# Nanobody design against molybdopterin-guanine dinucleotide biosynthesis protein B

Target, from Planococcaceae (possibly a single domain): MVTVKVLQVVGFKNSGKTTLITGFLDLAQNNGKTISTIKHHGHGGALELPPVETDSMQFFNHGAQSSLAYGEGVVQIHMQNNTGNLDELIELSCQSKPDIVLIEGFKKAAFDKVVLVRSQQDWETLQDLDNIVLVIVHECLELKGFNTLERSRLDDIYKWFAKWMVGETNESI

Starting nanobody, numbered sequentially like the target: QVQLVESGGGLVQAGGSLRLSCAASGFTVSTADLYWYRQAPGKEREWVAAIFDDDGRTEYADSVKGRFTISRDNAKNTVYLQMNSLKPEDTAVYYCYVVTAKFYWGQGTQVTVSA

A model of the two together, with the target as the first chain:
Amino acid sequence: MVTVKVLQVVGFKNSGKTTLITGFLDLAQNNGKTISTIKHHGHGGALELPPVETDSMQFFNHGAQSSLAYGEGVVQIHMQNNTGNLDELIELSCQSKPDIVLIEGFKKAAFDKVVLVRSQQDWETLQDLDNIVLVIVHECLELKGFNTLERSRLDDIYKWFAKWMVGETNESI
Amino acid sequence: QVQLVESGGGLVQAGGSLRLSCAASGFTVSTADLYWYRQAPGKEREWVAAIFDDDGRTEYADSVKGRFTISRDNAKNTVYLQMNSLKPEDTAVYYCYVVTAKFYWGQGTQVTVSA
Repeated sequence: MVTVKVLQVVGFKNSGKTTLITGFLDLAQNNGKTISTIKHHGHGGALELPPVETDSMQFFNHGAQSSLAYGEGVVQIHMQNNTGNLDELIELSCQSKPDIVLIEGFKKAAFDKVVLVRSQQDWETLQDLDNIVLVIVHECLELKGFNTLERSRLDDIYKWFAKWMVGETNESI
Repeated sequence: QVQLVESGGGLVQAGGSLRLSCAASGFTVSTADLYWYRQAPGKEREWVAAIFDDDGRTEYADSVKGRFTISRDNAKNTVYLQMNSLKPEDTAVYYCYVVTAKFYWGQGTQVTVSA
């Protein structure tokens, strides 16, 4: 049984999700923890794929259900998946046996979430999401009943994440 | 400038005890979360214990629960790790750690537990 911690990072475009996730990756690596990431491609558009010149992309474009390339310790996979089921994506990401899975998006899922809020209007839209464990605010907002940190206070944010990483595991896969 | 200096390591027989100290400068231990980590030769660094600033709550890795106790002395700006009932598998370099906007490690103190 593989035990993994799962955390979602949710917010609107330009709320700083990518910068936050890269900071969490740096912190986890520093602490000897491994992270796999999952990103929901916003607006439902197709993913941009690598150039068709590679052999693996030729195989995929000619109808392979999946095409896997391995070299120098790196695996690259292209795979058809018509469901987009988050649990299946987590299972796939856990093939690398990470300590943590960080998920950008999938706001309707019920894993622990950090929510990035640019304004009161963002909060009005996001406040009803399940399992909000931290709200990061771009400006000084006091959100009754929620743990809040200012986006500018990187020390507080990293303190929170370091503490979260040593807490009890919330998923077995 | 943030600095962490560990001391109190040494050689001890299995079943024995040691107390490690982490002297902090450049910040106040009462306002920070402080961690002990350890690294045995050829192994990954692993978390051992934490003490949190909000309520003084402590947490421990399962491998040390009931044997190790983390504490702090705010007047001396120092964090301690009391290690009891030591086992050979506790042999490692022990590091004190604090995270702010940056990641600060002490230089480490060697603990060796003989069978």

All structures and binding effects described here are computed predictions, not measurements.

## T31P/Y35K/F52D

Problem: How does the starting design, the initial reference, respond to T31P/Y35K in CDR1 and F52D in CDR2?

Solution: The mutant is predicted to be highly damaging. In the reference, T31 grazes target K159, Y35 lies against target A162 and V166 and hydrogen-bonds to the K163 backbone, and F52 rests on K163. The mutant cannot be placed reliably, perhaps because charges replace aromatic packing. The reference stays.

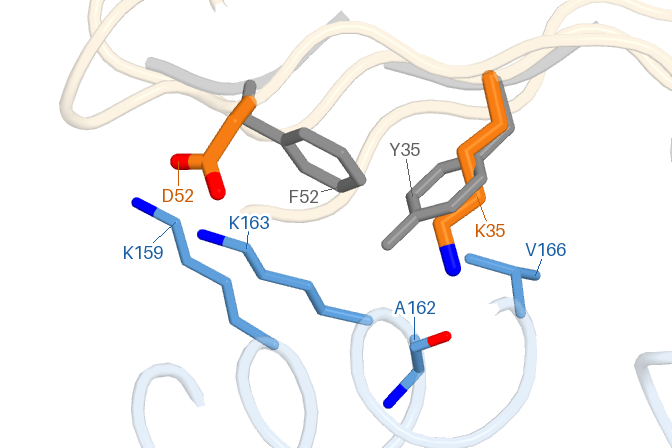
Y35K/F52D overlaid on the reference pose near target K159, A162, K163 and V166, with old side chains gray, new ones orange and target residues blue. Only one of the repeated predictions is pictured each time, with dashes for its possible hydrogen bonds; a bond that most other predictions lack is treated as absent in the text.

## Y97V/V99F

Problem: What if CDR3 moves its aromatic bulk through Y97V/V99F?

Solution: A large loss is predicted. Binder Y97 packs against and hydrogen-bonds to target N31, while V99 meets target Y158. Valine cannot make that side-chain bond and phenylalanine may crowd its site, but no dependable pose supports either reading.

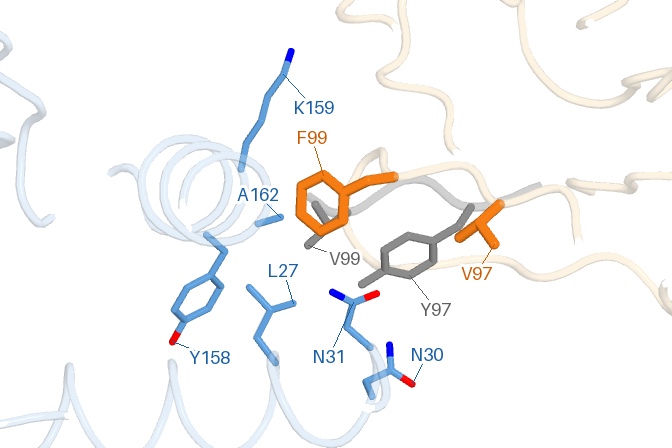
Y97V/V99F beside target L27, N30, N31, Y158, K159 and A162.

## F52Y/V99I

Problem: What follows from F52Y in CDR2 with V99I in CDR3?

Solution: The pair is predicted to destabilize the complex severely. It adds just a hydroxyl to the ring on target K163 and a carbon to the side chain on target Y158. The old contacts do not explain why such modest changes leave the binding mode uncertain.

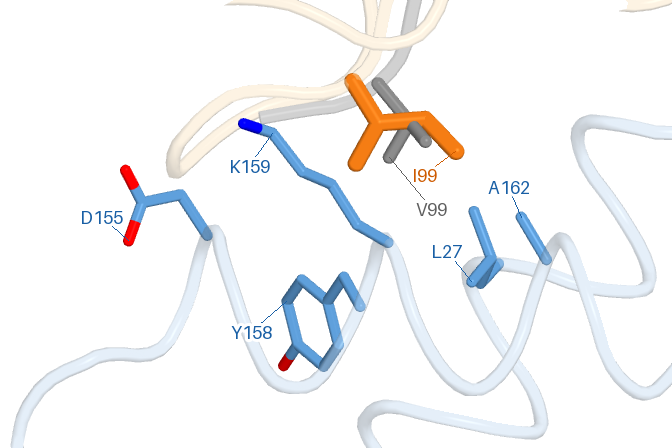
V99I among target L27, D155, Y158, K159 and A162.

## T31D/D33F/R57S

Problem: What is the effect of T31D/D33F in CDR1 and R57S in CDR2?

Solution: The prediction is a steep loss. Serine removes a positive charge near target K163, and the acid moves from binder position 33, against target K159, to position 31, which only skims it. That may serve the lysine poorly, although the modelled arrangement is unreliable.

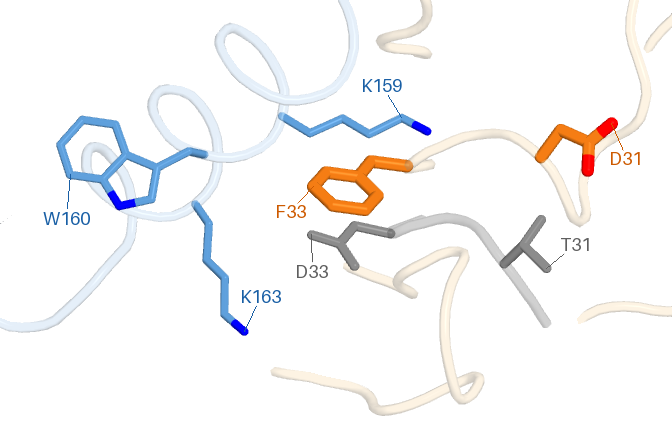
T31D/D33F near target K159, W160 and K163.

## R57Y/Y97W

Problem: How do R57Y in CDR2 and Y97W in CDR3 affect the complex?

Solution: They are predicted to be advantageous, and this mutant becomes the reference. Where Y97 engaged target N31, the larger W97 packs against target L27, N31 and A162 and hydrogen-bonds to N30. Binder V99 also gains contact with target K159 and A162. Y57 only brushes target K163, removing the like-charge pairing of R57.

However, binder D54 loses its salt bridge to K163, and binder E44 comes near another acid, target D99. Broader nonpolar packing plausibly outweighs these costs, though neither change is tested alone.

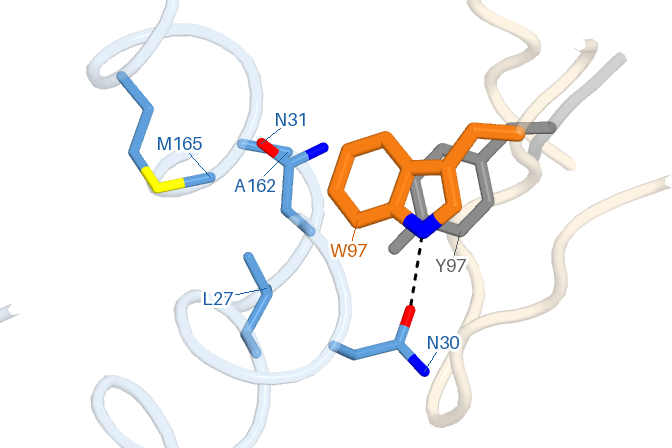
Y97W with target L27, N30, N31, A162 and M165.

## D53E/V99P

Problem: What does the new reference make of D53E in CDR2 and V99P in CDR3?

Solution: A large predicted loss results, so the reference holds. Binder D53 forms a salt bridge with target K159, and V99 contacts target Y158, K159 and A162. Glutamate lengthens the acid and proline constrains the backbone, but without a trustworthy pose the cause is unclear.

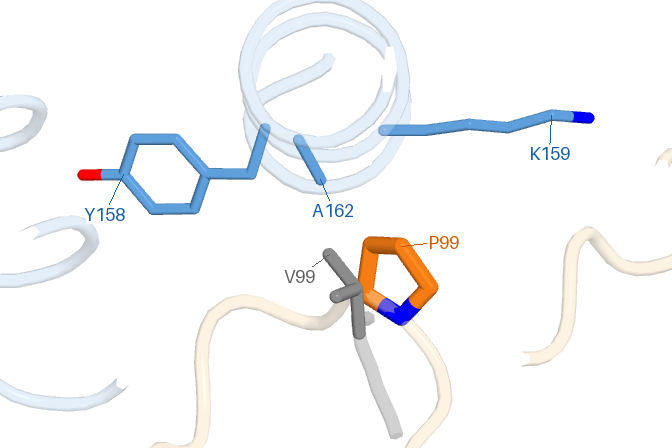
V99P next to target Y158, K159 and A162.

## D33N/Y57L/Y104P

Problem: What comes of D33N, Y57L and Y104P, one change in each CDR?

Solution: Together they are predicted to be very damaging. Binder Y57 and Y104 only skim target K163 and N30, respectively, while D33 sits against target K159. Neutralizing that acid or distorting CDR3 with proline could explain why no convincing complex emerges.

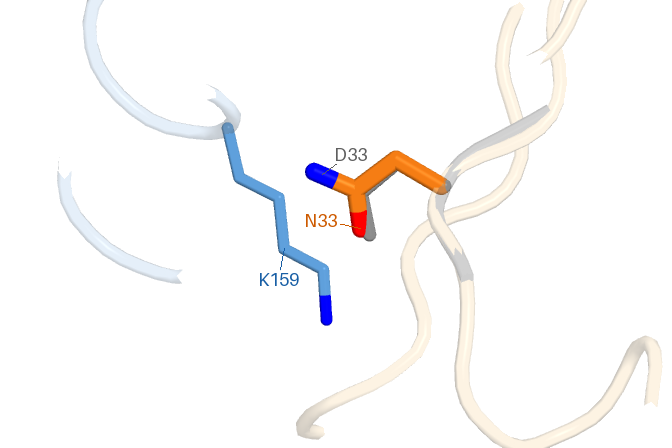
D33N superimposed on the reference pose beside target K159.

## A32N/D33F

Problem: How does CDR1 take the adjacent changes A32N/D33F?

Solution: They are predicted to destabilize the complex greatly. Binder A32 lightly touches target K159, and D33 lies against it. Both side chains grow and the negative charge disappears, which may suit the lysine badly; the new contacts are uncertain.

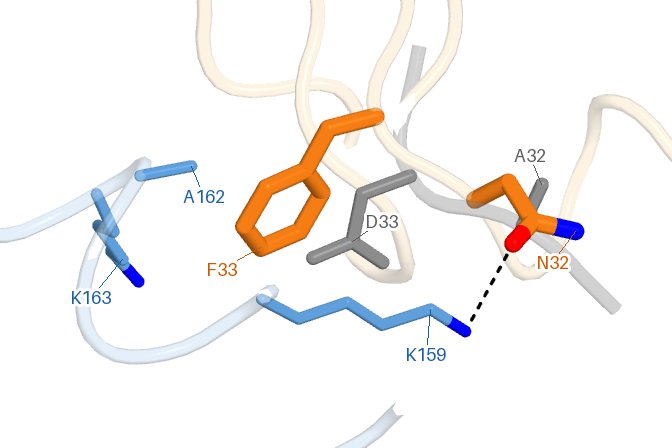
A32N/D33F near target K159, A162 and K163.

## D33Q/D53W/T100F

Problem: What happens with D33Q in CDR1, D53W in CDR2 and T100F in CDR3?

Solution: The predicted loss is severe. Both acids beside target K159 go, including the salt-bridging D53, and a ring replaces T100, which grazes target D155, Y158 and K159. Lost charge pairing is a plausible cause, though the mutant has no well-defined pose.

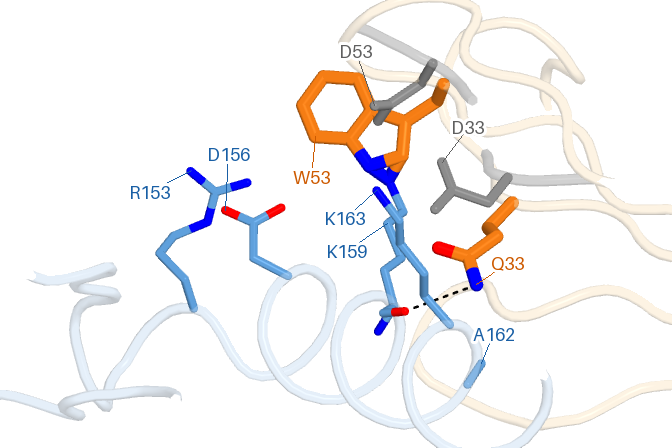
D33Q/D53W with target R153, D156, K159, A162 and K163.

## D33F/Y57S

Problem: How does D33F in CDR1 fare alongside Y57S in CDR2?

Solution: The combination is predicted to be strongly damaging. Serine shortens a side chain that hardly reaches target K163, and phenylalanine again displaces the acid at target K159. This third D33F mutant also lacks a credible pose, casting suspicion on that change without isolating it.

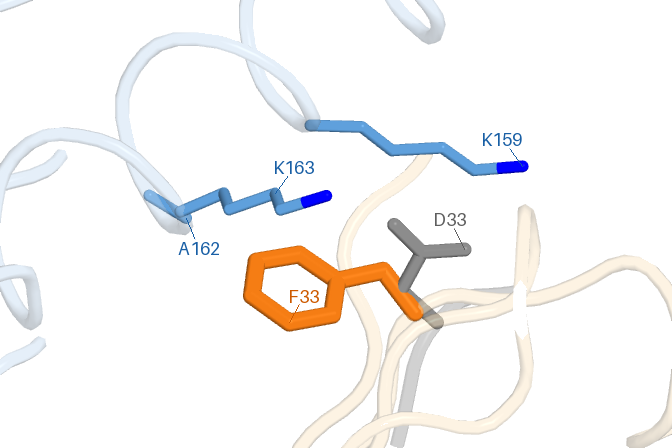
D33F beside target K159, A162 and K163.

## D53E/Y57R/V99P

Problem: What results from D53E/Y57R in CDR2 with V99P in CDR3?

Solution: A large gain is predicted, making this mutant the reference. E53 keeps the salt bridge to target K159, and P99 retains valine's packing on target K159 and A162, though not Y158. Binder D54 regains its salt bridge to target K163. New hydrogen bonds join framework R45 to the target N30 backbone, and the binder A101 backbone to target D155.

Binder E44 no longer sits close to target D99. The hydrogen bonds from W97 to target N30 and from the T31 backbone to target K159 are lost.

Only Y57R separates this mutant from D53E/V99P, so arginine makes the difference in this background, despite its like charge near target K163. It may help orient D54, whose bridge appears with R57 in both references that carry it, but this is an inference.

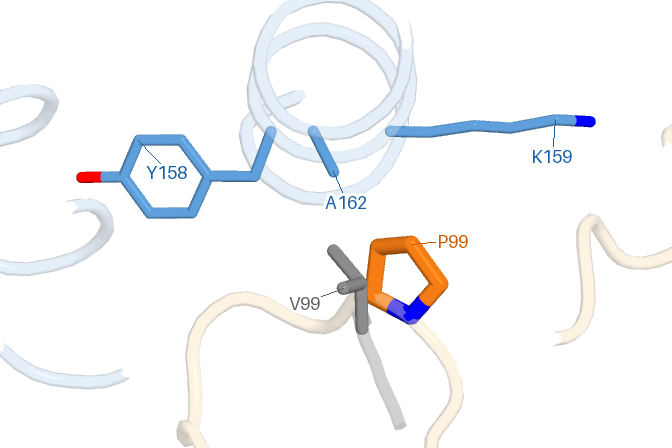
V99P against target Y158, K159 and A162.

## W97P/P99L

Problem: What if W97P/P99L shifts the proline within CDR3?

Solution: This is predicted to destabilize the complex sharply, and the reference is kept. Proline is probably too small to cover target L27, N31 and A162 as W97 does, while leucine adds bulk at target K159 and A162. No reliable pose distinguishes these effects.

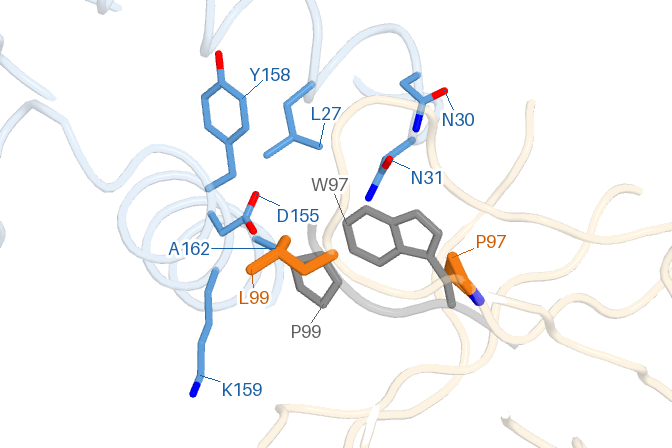
W97P/P99L overlaid on the reference pose near target L27, N30, N31, D155, Y158, K159 and A162.

## P99G/T100R/F103H

Problem: How does CDR3 respond to P99G/T100R/F103H?

Solution: A heavy loss is predicted, with the placement unresolved. Glycine removes the ring that meets target K159 and A162, and arginine adds charge where T100 skims target D155 and Y158. Histidine is more polar than F103, which packs against target D26, L27, N30 and Y158. A looser, less hydrophobic loop may be responsible.

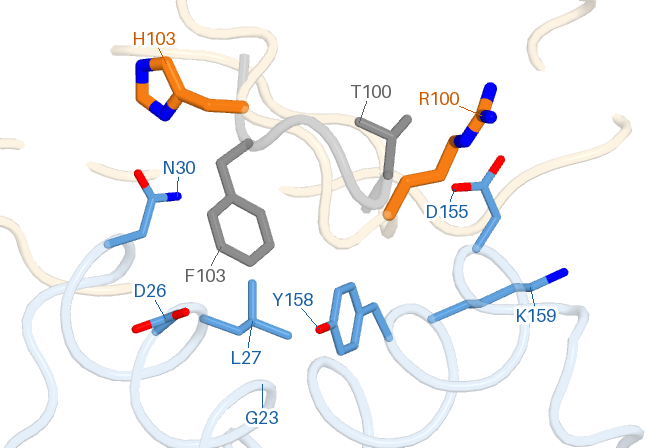
T100R/F103H on the reference pose, with target G23, D26, L27, N30, D155, Y158 and K159.

## F52L/A101Y

Problem: What do F52L in CDR2 and A101Y in CDR3 bring?

Solution: They bring a large predicted loss. Leucine removes the flat ring on target K163. Binder A101 lies against target Y158 with its backbone bonded to D155, a close approach that tyrosine might obstruct. The mutant's own geometry remains doubtful.

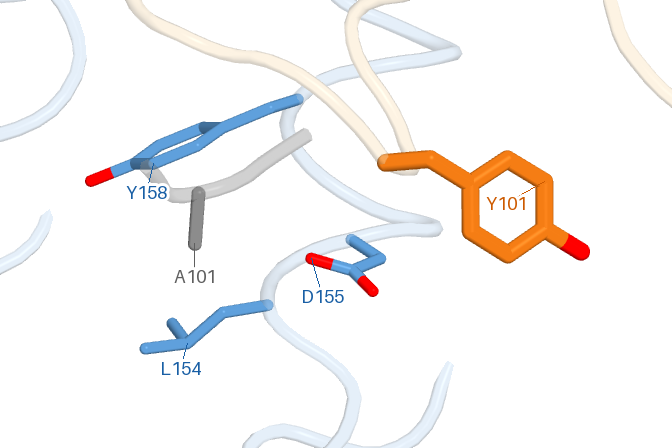
A101Y superimposed on the reference pose by target L154, D155 and Y158.

## R57G/A101L/F103L

Problem: What is the outcome of R57G in CDR2 with A101L/F103L in CDR3?

Solution: The mutant is predicted to be highly damaging and cannot be positioned with certainty. It drops the arginine near target K163 and puts leucine in place of both a small residue and a ring that meet target Y158. Hydrophobicity alone may not substitute for shape there.

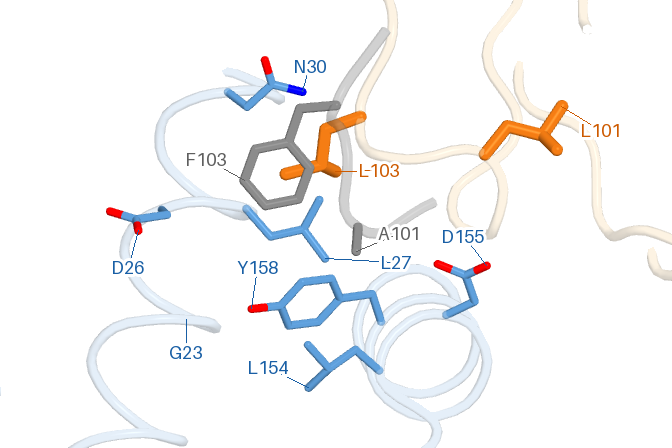
A101L/F103L on the reference pose near target G23, D26, L27, N30, L154, D155 and Y158.

## F52R/P99F

Problem: How do F52R in CDR2 and P99F in CDR3 compare with the reference?

Solution: They are predicted to destabilize the complex substantially. Arginine puts a positive charge where F52 rests on target K163, and phenylalanine enlarges the residue against target K159 and A162. Repulsion and crowding are both possible, but no firm pose shows either.

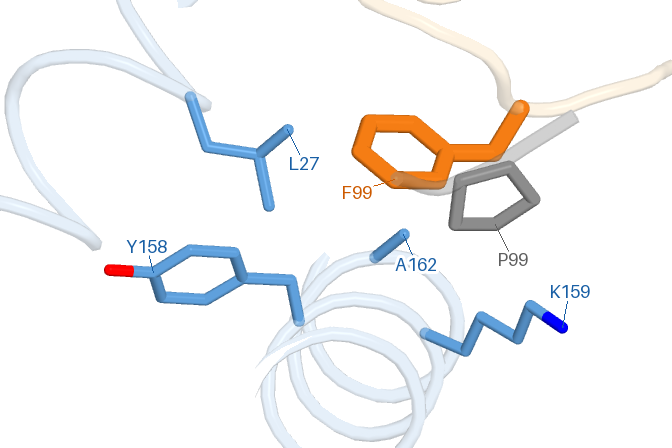
P99F beside target L27, Y158, K159 and A162.

## What this target wants from a binder

The best design carries D53E/Y97W/V99P, with R57 restored. It has a confidently modelled interface and a large predicted gain over the start.

Its sequence: QVQLVESGGGLVQAGGSLRLSCAASGFTVSTADLYWYRQAPGKEREWVAAIFEDDGRTEYADSVKGRFTISRDNAKNTVYLQMNSLKPEDTAVYYCWVPTAKFYWGQGTQVTVSA

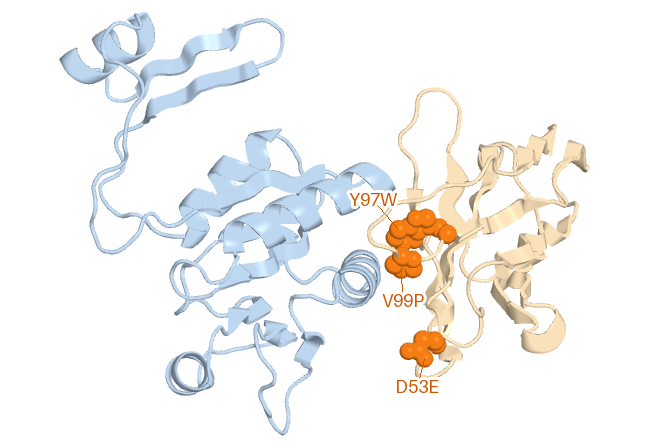
The whole final complex, with the target pale blue, the binder pale orange and side chains that differ from the start as orange spheres.

The predictions favor acids and aromatic rings around the target's helical lysines. Binder D33 and E53 meet K159, while D54 and F52 meet K163. Arginine is preferred at binder position 57 alongside E53 and P99, despite the apparent repulsion.

They also favor broad rings on the neighboring surface: binder W97 over target L27, N31 and A162, F103 against L27 and Y158, and Y35 and framework W47 on V166. Compact P99 and A101 fit close to the target, while framework Y37, R45 and W105 supply hydrogen bonds around target N30 and N31.

The predictions argue against removing the acids at binder positions 33 and 53, replacing the rings at 35, 52 and 103, shrinking 97, or enlarging 99 and 101. These warnings are tentative, since every mutant combines changes, and the same pair can accompany a predicted loss or gain depending on one other residue.